The target is a GIY-YIG domain-containing protein.

Target sequence: MNYTYILRCRDGSLYTGWTNNLEKRLACHNEGKGAKYTRARRPVELAYYETFQTKEEAMRREWEIKRMTRAGKILLIEKQWKSGKK

Starting nanobody (numbered sequentially, not by an antibody scheme): QLQLVESGGGLVQAGGSMRLSCAASRNSKLILAGWHRQAPGKQRELVAKILLSYISYADSVKGRFTISRDNTKNTVYLQMNSLKVEDTAVYYCAASSETSGVMYWGQGTQVTVSS

Predicted starting complex, target first:
């Protein structure tokens, strides 16, 4: 399973990435081994995720989300909680 | 598919405590879990959420409610203390798993706080 995710950093900024293991990747970010941006802004927290069957799909979605405004990313996070199945 | 079953609701006096439970029917690790509530005539609101290790609360319940989970039981809890009449609502569990980003919802459990 491949994931596109948004992290909320200590300063409130939003970081977008992709991974095949959310829990391991979050730990890497908080250990200072994830990315330069998040290392300086630890601790970070998972704010949003999507699942994909392929790496390529997750990478494409990462690219799409990175181009969104902050307001657009916040809307995406909020919508995740409003949609769903019973 | 993920199925969620809430329990623990009922009638309680103001100032009292109550613990809600939400059991997931599948042995899938929960990534996102939370509690929503809907009071009569009002829109459903997020009360508390847990996203891996991140926990967040609505301002109206902060300091009174505590969300937690037991990964060995695949169960999410909402401990509600210092209950107020305005906490009266149907409480819904919502969750998603590591294998699907789709949110699943429980059927809801009624919490009634009497004065």
């Amino acid at each position: 399973m491949n994931y596109t995710y948004i992290l909320r950093c200590r300063d409130g900024s939003l970081y977008t990435g992709w991974t095949n293991n959310l829990e391991k990747r979050l730990a890497c970010h908080n250990e200072g081994k994830g990315a330069k941006y998040t290392r300086a802004r630890r601790p970070v927290e998972l704010a949003y995720y999507e699942t994909f069957q392929t790496k390529e799909e997750a990478m494409r979605r990462e690219w799409e989300i990175k181009r969104m405004t902050r307001a657009g990313k916040i809307l995406l996070i909020e919508k995740q909680w409003k949609s769903g199945k019973k | 598919q993920l199925q969620l079953v809430e329990s623990g609701g009922g009638l309680v006096q103001a100032g009292g405590s109550m613990r809600l439970s939400c059991a997931a029917s599948r042995n899938s690790k929960l990534i996102l879990a939370g509690w929503h509530r809907q009071a009569p005539g009002k829109q459903r609101e997020l009360v508390a959420k847990i996203l891996l290790s991140y926990i967040s609360y609505a301002d109206s319940v902060k300091g009174r409610f505590t969300i937690s989970r037991d990964n060995t039981k695949n169960t999410v809890y909402l401990q509600m203390n210092s209950l107020k009449v305005e906490d009266t609502a149907v409480y819904y569990c919502a969750a998603s798993s590591e294998t699907s980003g789709v949110m699943y919802w429980g059927q809801g459990t009624q919490v009634t706080v009497s004065s």

All structures and binding outcomes described here come from computation, and none has been measured.

The first mutant, S97A+E98I, is computed to be unfavorable relative to the starting nanobody, which serves as the parent until a mutant improves on it. In the parent's CDR3, S97 makes a backbone hydrogen bond to target Y49, and E98 makes one to target Y3. The mutant cannot be placed reliably on the target, so its contacts are unknown. Both new side chains are nonpolar, which may disturb the loop shape that supports those bonds.

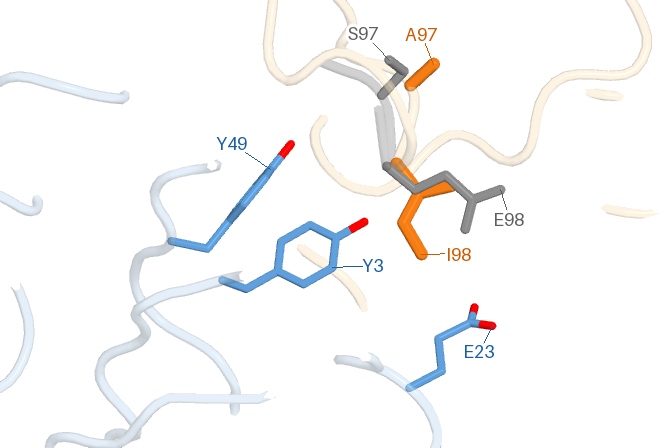
S97A+E98I near target Y3, E23 and Y49, with old side chains in gray, new ones in orange and target residues in blue. Here and below, any dashes link polar atoms that lie close in one sampled model; the discussion ignores those that don't recur across predictions.

S53D+S97Y is also computed to be unfavorable. The parent's S53, in CDR2, only grazes target L26, while S97 bonds to target Y49. No dependable complex emerges for the mutant. A tyrosine may be too bulky at 97, but the added negative charge at 53 could also be responsible.

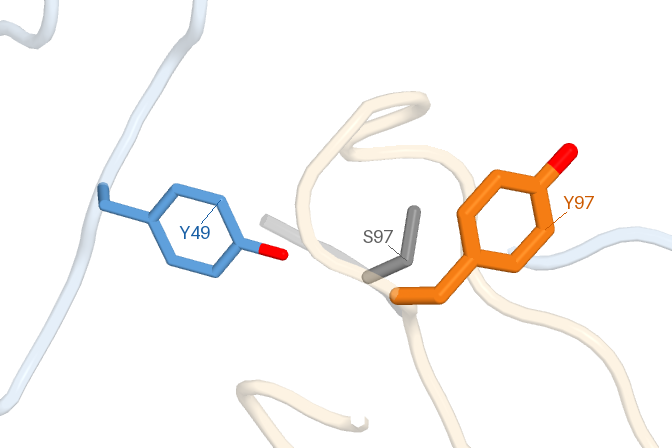
The S97Y change beside target Y49.

For K49L, the computed effect is strongly unfavorable. K49 of CDR2 rests against target W81 and lies near target R8, so removing its positive charge might seem helpful. Yet the leucine mutant has no well-defined binding mode. Lysine's long, flexible chain may fit against the tryptophan in a way that branched leucine cannot.

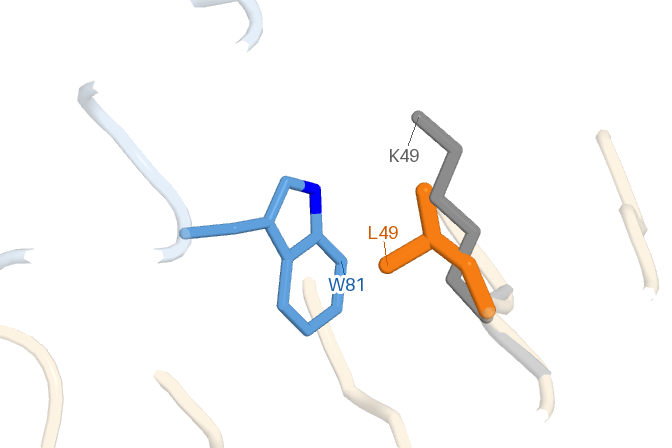
K49L beside target W81, with the mutant laid onto the parent's pose.

A33Y is computed to be highly unfavorable. The small A33 in CDR1 makes only glancing contact with target W81, and with tyrosine there the placement of the nanobody becomes uncertain. There is probably too little room for an aromatic ring.

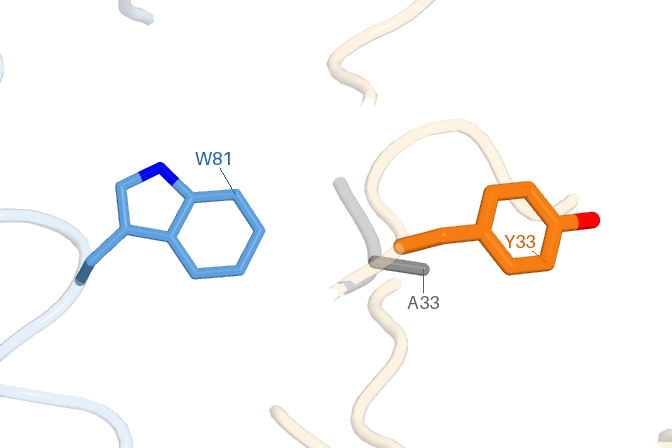
A33Y shown with target W81.

The pair V102T+M103G is computed to be unfavorable. In the parent's CDR3, V102 lies against target K85, while M103 contacts target Q80 and W81 and shares a backbone-to-backbone hydrogen bond with target K85. The mutant yields no trustworthy complex. Lost nonpolar surface and a more flexible backbone are plausible causes, though the two changes cannot be separated.

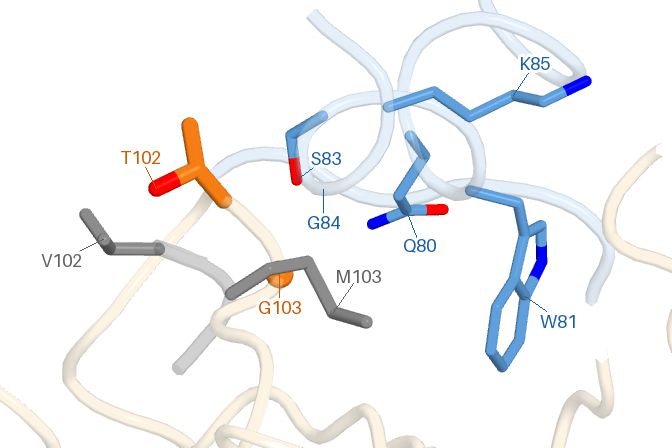
V102T+M103G with target Q80, W81, S83, G84 and K85.

S53R comes out as roughly neutral in the computation and is not kept. Serine brushes target L26, whereas arginine finds no stable partner, and the neighboring binder L52 loses its contact with target L22. Position 53 appears peripheral enough to tolerate a long, charged side chain without profiting from it.

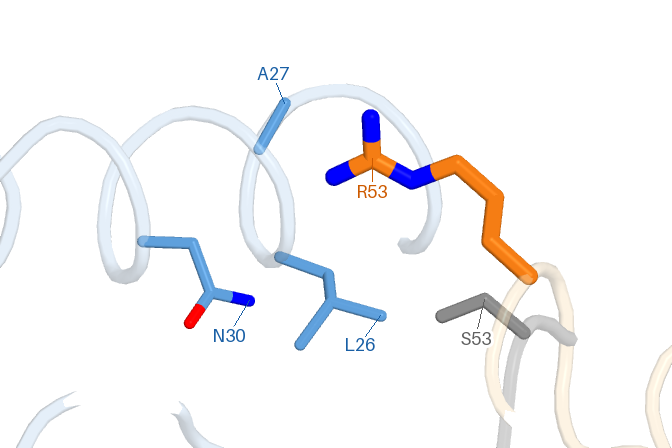
S53R near target L26, A27 and N30.

G34F is computed to be unfavorable. G34 in CDR1 has no side chain and scarcely reaches target W81. Phenylalanine could in principle close that distance, but the mutant has no convincing position on the target. A large, rigid ring may not fit the space this parent offers.

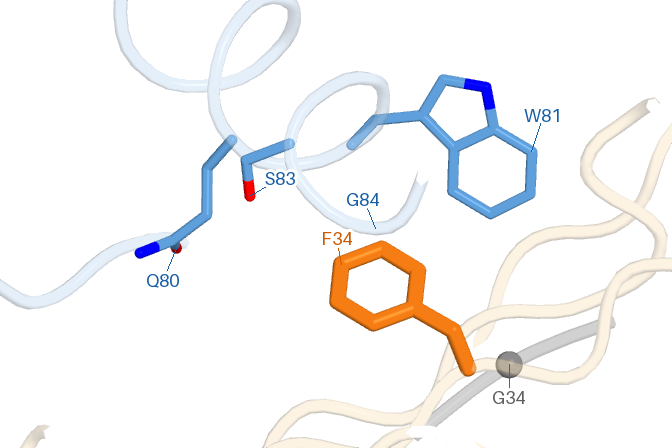
G34F with target Q80, W81, S83 and G84.

On its own, E98I is computed to be unfavorable too. The parent's backbone hydrogen bond from E98 to target Y3 gives way to a complex too uncertain to interpret, so this change is harmful even without S97A. Isoleucine branches close to the backbone and may restrict the loop's shape, although the lost charge could matter as well.

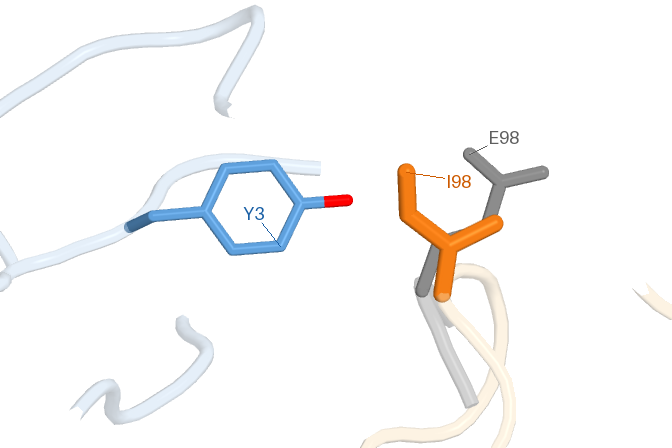
E98I beside target Y3.

L32M+T99D is computed to be favorable, and this mutant becomes the parent. In CDR1, M32 keeps leucine's contacts with target Y49 and W81 and also reaches target Q80. In CDR3, D99 only skims target M1 and T51, as threonine does, while elsewhere binder L51 loses contact with target A47. The contacts suggest that methionine's extra reach helps, but neither change is tested alone here.

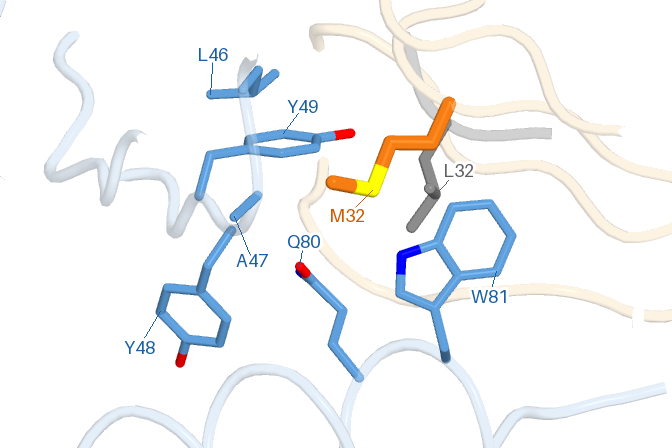
L32M among target L46, A47, Y48, Y49, Q80 and W81.

Against this new parent, S96V+E98Y is computed to be strongly unfavorable. The parent's S96 hydrogen-bonds to target Y49, and E98 has its backbone bond to target Y3. Valine removes the serine hydroxyl, and tyrosine replaces a flexible acid with a bulky ring. Either could upset this stretch of CDR3, but there is no reliable mutant complex to show how.

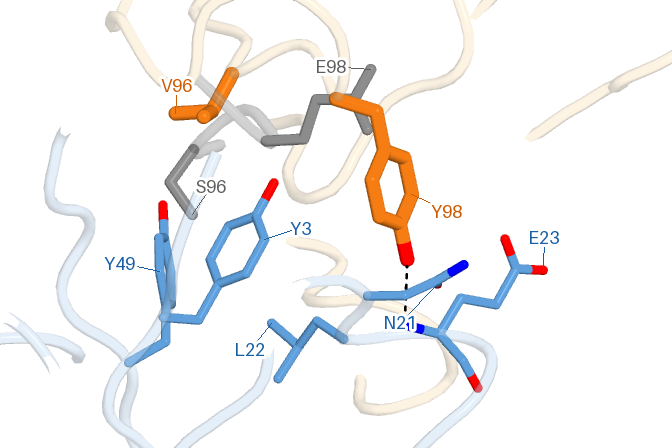
S96V+E98Y with target Y3, N21, L22, E23 and Y49.

I31L+S100Y likewise has a large unfavorable computed effect. Both parent residues engage target Y49, I31 of CDR1 through packing and S100 of CDR3 through a backbone hydrogen bond. How the mutant would sit on the target is unresolved. The fit around this target tyrosine may be sensitive to shape, though the blame cannot be assigned to one change.

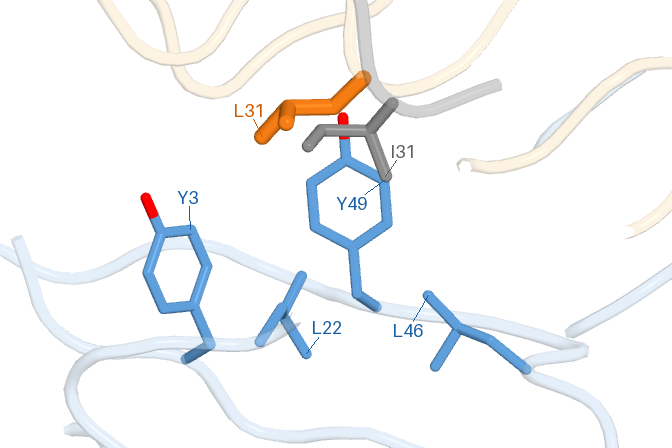
I31L near target Y3, L22, L46 and Y49.

L51A is computed to be strongly favorable and is carried forward. In the parent, this CDR2 leucine presses against target W81, whereas alanine sits against target L46. New contacts appear in the other binder loops: M32 meets target Y48, S96 packs against target Y49, and D99 forms a backbone hydrogen bond to target T51. A reasonable inference is that leucine props the surfaces apart, and that trimming it lets the whole nanobody settle more closely.

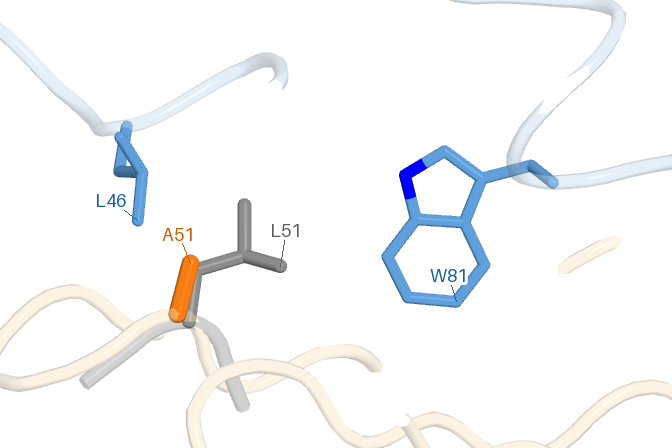
L51A with target L46 and W81.

G34L is computed to be favorable, so it joins the parent. Leucine packs against target W81, which glycine hardly reaches. Binder A51 now meets that ring too, M32 gains contact with target Q80, and framework R69 forms a salt bridge with target E23. In exchange, packing is lost between M32 and target A47, S96 and target Y49, and M103 and target Q80. Leucine may fill a gap too tight for phenylalanine, although G34F is a mutant of an earlier parent, so the comparison is imperfect.

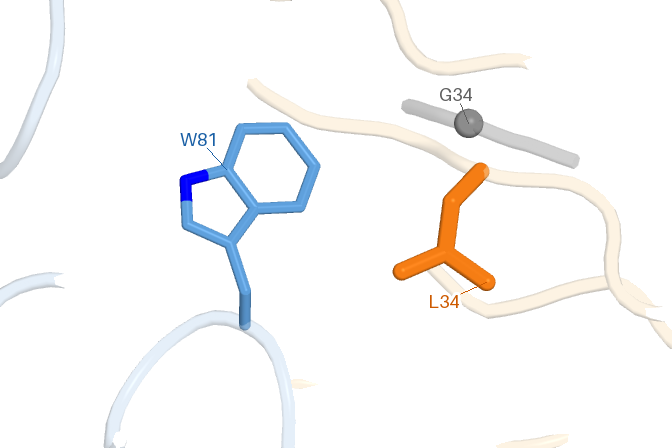
G34L beside target W81.

L34G+D99T, which restores two starting residues, is computed to be unfavorable. Glycine gives up the packing against target W81, and threonine loses the backbone bond to target T51, remaining only loosely near target M1 and T51. The contacts that arrive with L34 at binder M32, A51 and R69 also disappear. Binder H36 regains target W81, but K49 again lies near the like-charged target R8. This agrees with a useful role for L34 and leaves the separate worth of D99 unsettled.

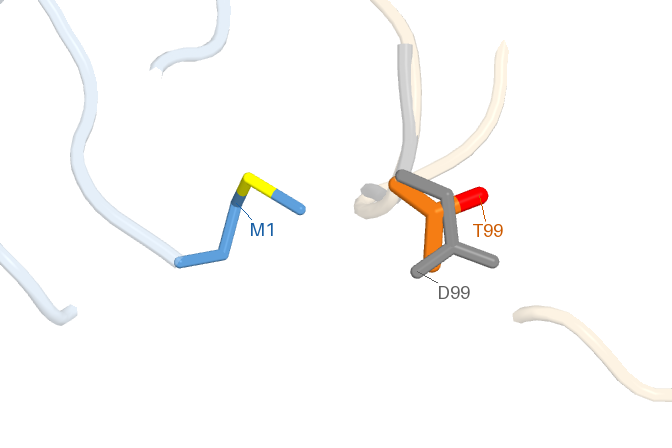
D99T beside target M1.

With G101P, the computed outcome is essentially unchanged, and the parent keeps its glycine. G101 in CDR3 makes a backbone hydrogen bond to target Q80. Proline instead lays its ring against target Y49, E50 and T51, while binder D99 loses its bond to target T51. The added packing seems to offset the lost hydrogen bonds.

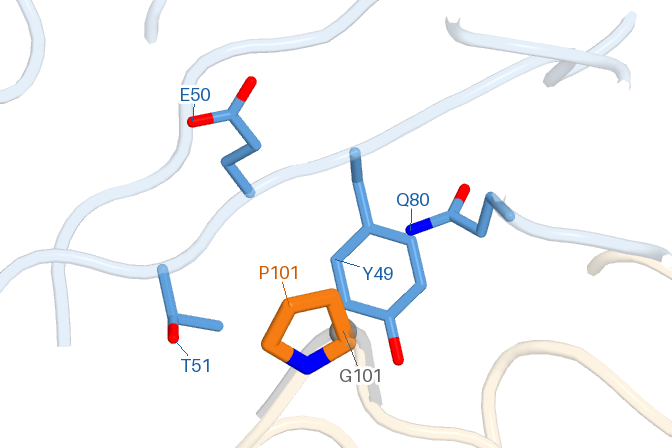
G101P with target Y49, E50, T51 and Q80.

M32V is computed to be markedly unfavorable. Methionine spans target L46, Y48, Y49, Q80 and W81, and of these valine retains only W81. Binder L34, K49 and A51 all lose their contact with that tryptophan, and K49 ends up near the positive target R8. A short, branched side chain apparently cannot bridge the target's strand and helix, so being hydrophobic is not enough here.

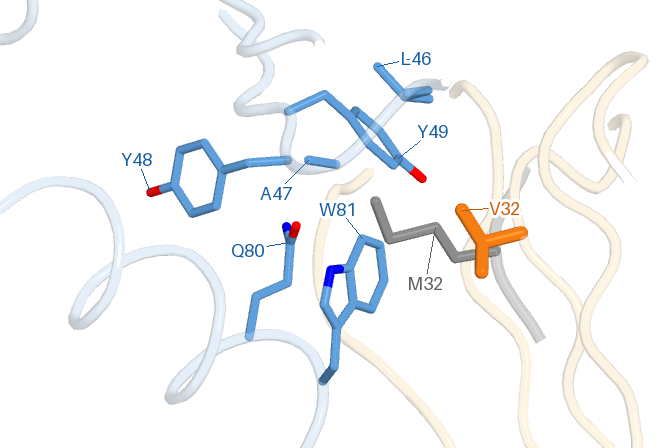
M32V among target L46, A47, Y48, Y49, Q80 and W81.

The computed result for A51I is also strongly unfavorable. Isoleucine touches target L46 and W81 just as alanine does, so the local contacts do not explain it. Farther away, binder Y54 shifts from target E45 to target L26 and N30, R69 loses its salt bridge with target E23, and D99 loses its bond to target T51. As with leucine, extra bulk at 51 seems to alter how the whole nanobody sits.

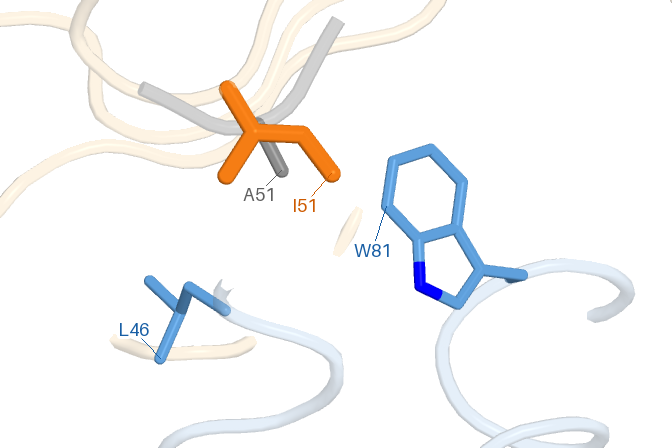
A51I with target L46 and W81.

G101F+M103Y is computed to be unfavorable by a wide margin. F101 keeps the backbone bond to target Q80 and adds contact with target E50. Y103 lies against target Q80 and W81 but lacks methionine's backbone pairing with target K85. Binder M32 trades target Q80 for A47, A51 loses target W81, and the R69 salt bridge breaks. The rings may gain local packing at the expense of the wider fit, though their separate effects are unknown.

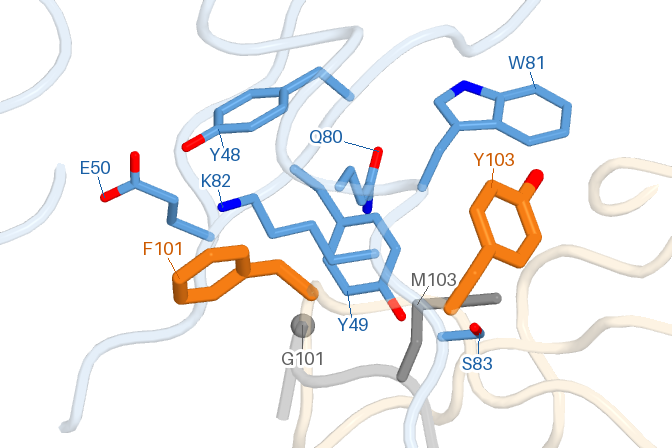
G101F+M103Y with target Y48, Y49, E50, Q80, W81, K82 and S83.

The best design overall is the starting nanobody with L32M+G34L+L51A+T99D. It is computed to be far more favorable than the start, and its interface is predicted with confidence.

Final sequence: QLQLVESGGGLVQAGGSMRLSCAASRNSKLIMALWHRQAPGKQRELVAKIALSYISYADSVKGRFTISRDNTKNTVYLQMNSLKVEDTAVYYCAASSEDSGVMYWGQGTQVTVSS

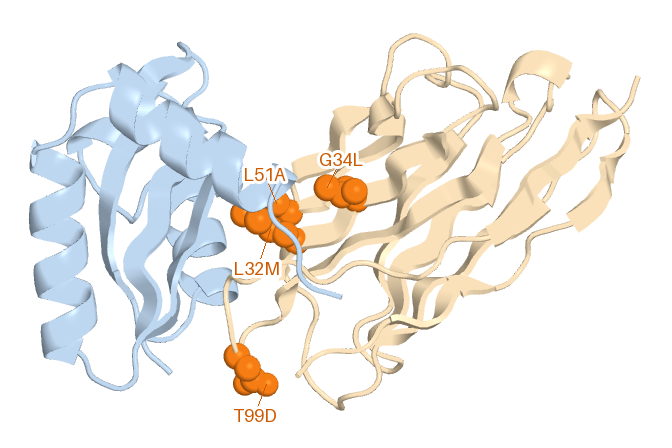
The whole final complex, with the target in pale blue, the binder in pale orange and the side chains that differ from the start as orange spheres.

The predictions favor a binder that surrounds target W81 and Y49 with carefully sized side chains. Around W81, that means a long, flexible methionine at binder position 32, a leucine at 34, a small alanine at 51, and the original A33 and K49. Around Y49, they favor keeping binder I31 and the small, polar S96, S97 and S100, with E98 and D99 making backbone bonds to target Y3 and T51. On one flank, binder residues 102 to 105 follow the target's tail, where M103 and W105 pair with the backbone of target K85. On the other, binder L52 covers a largely nonpolar patch at target L22, L26 and L46, and R69 pairs with target E23, though neither binder residue is tested directly.

The predictions disfavor bulk at binder positions 33 and 51, valine at 32, leucine at 49, isoleucine at 98 and, at least in the starting nanobody, phenylalanine at 34. Paired changes that put aromatic rings into CDR3 consistently fare poorly, while arginine at 53 and proline at 101 are tolerated without gain. Around target W81, predicted binding improves by removing bulk at one position and adding it at another, so each side chain is best sized to its own space.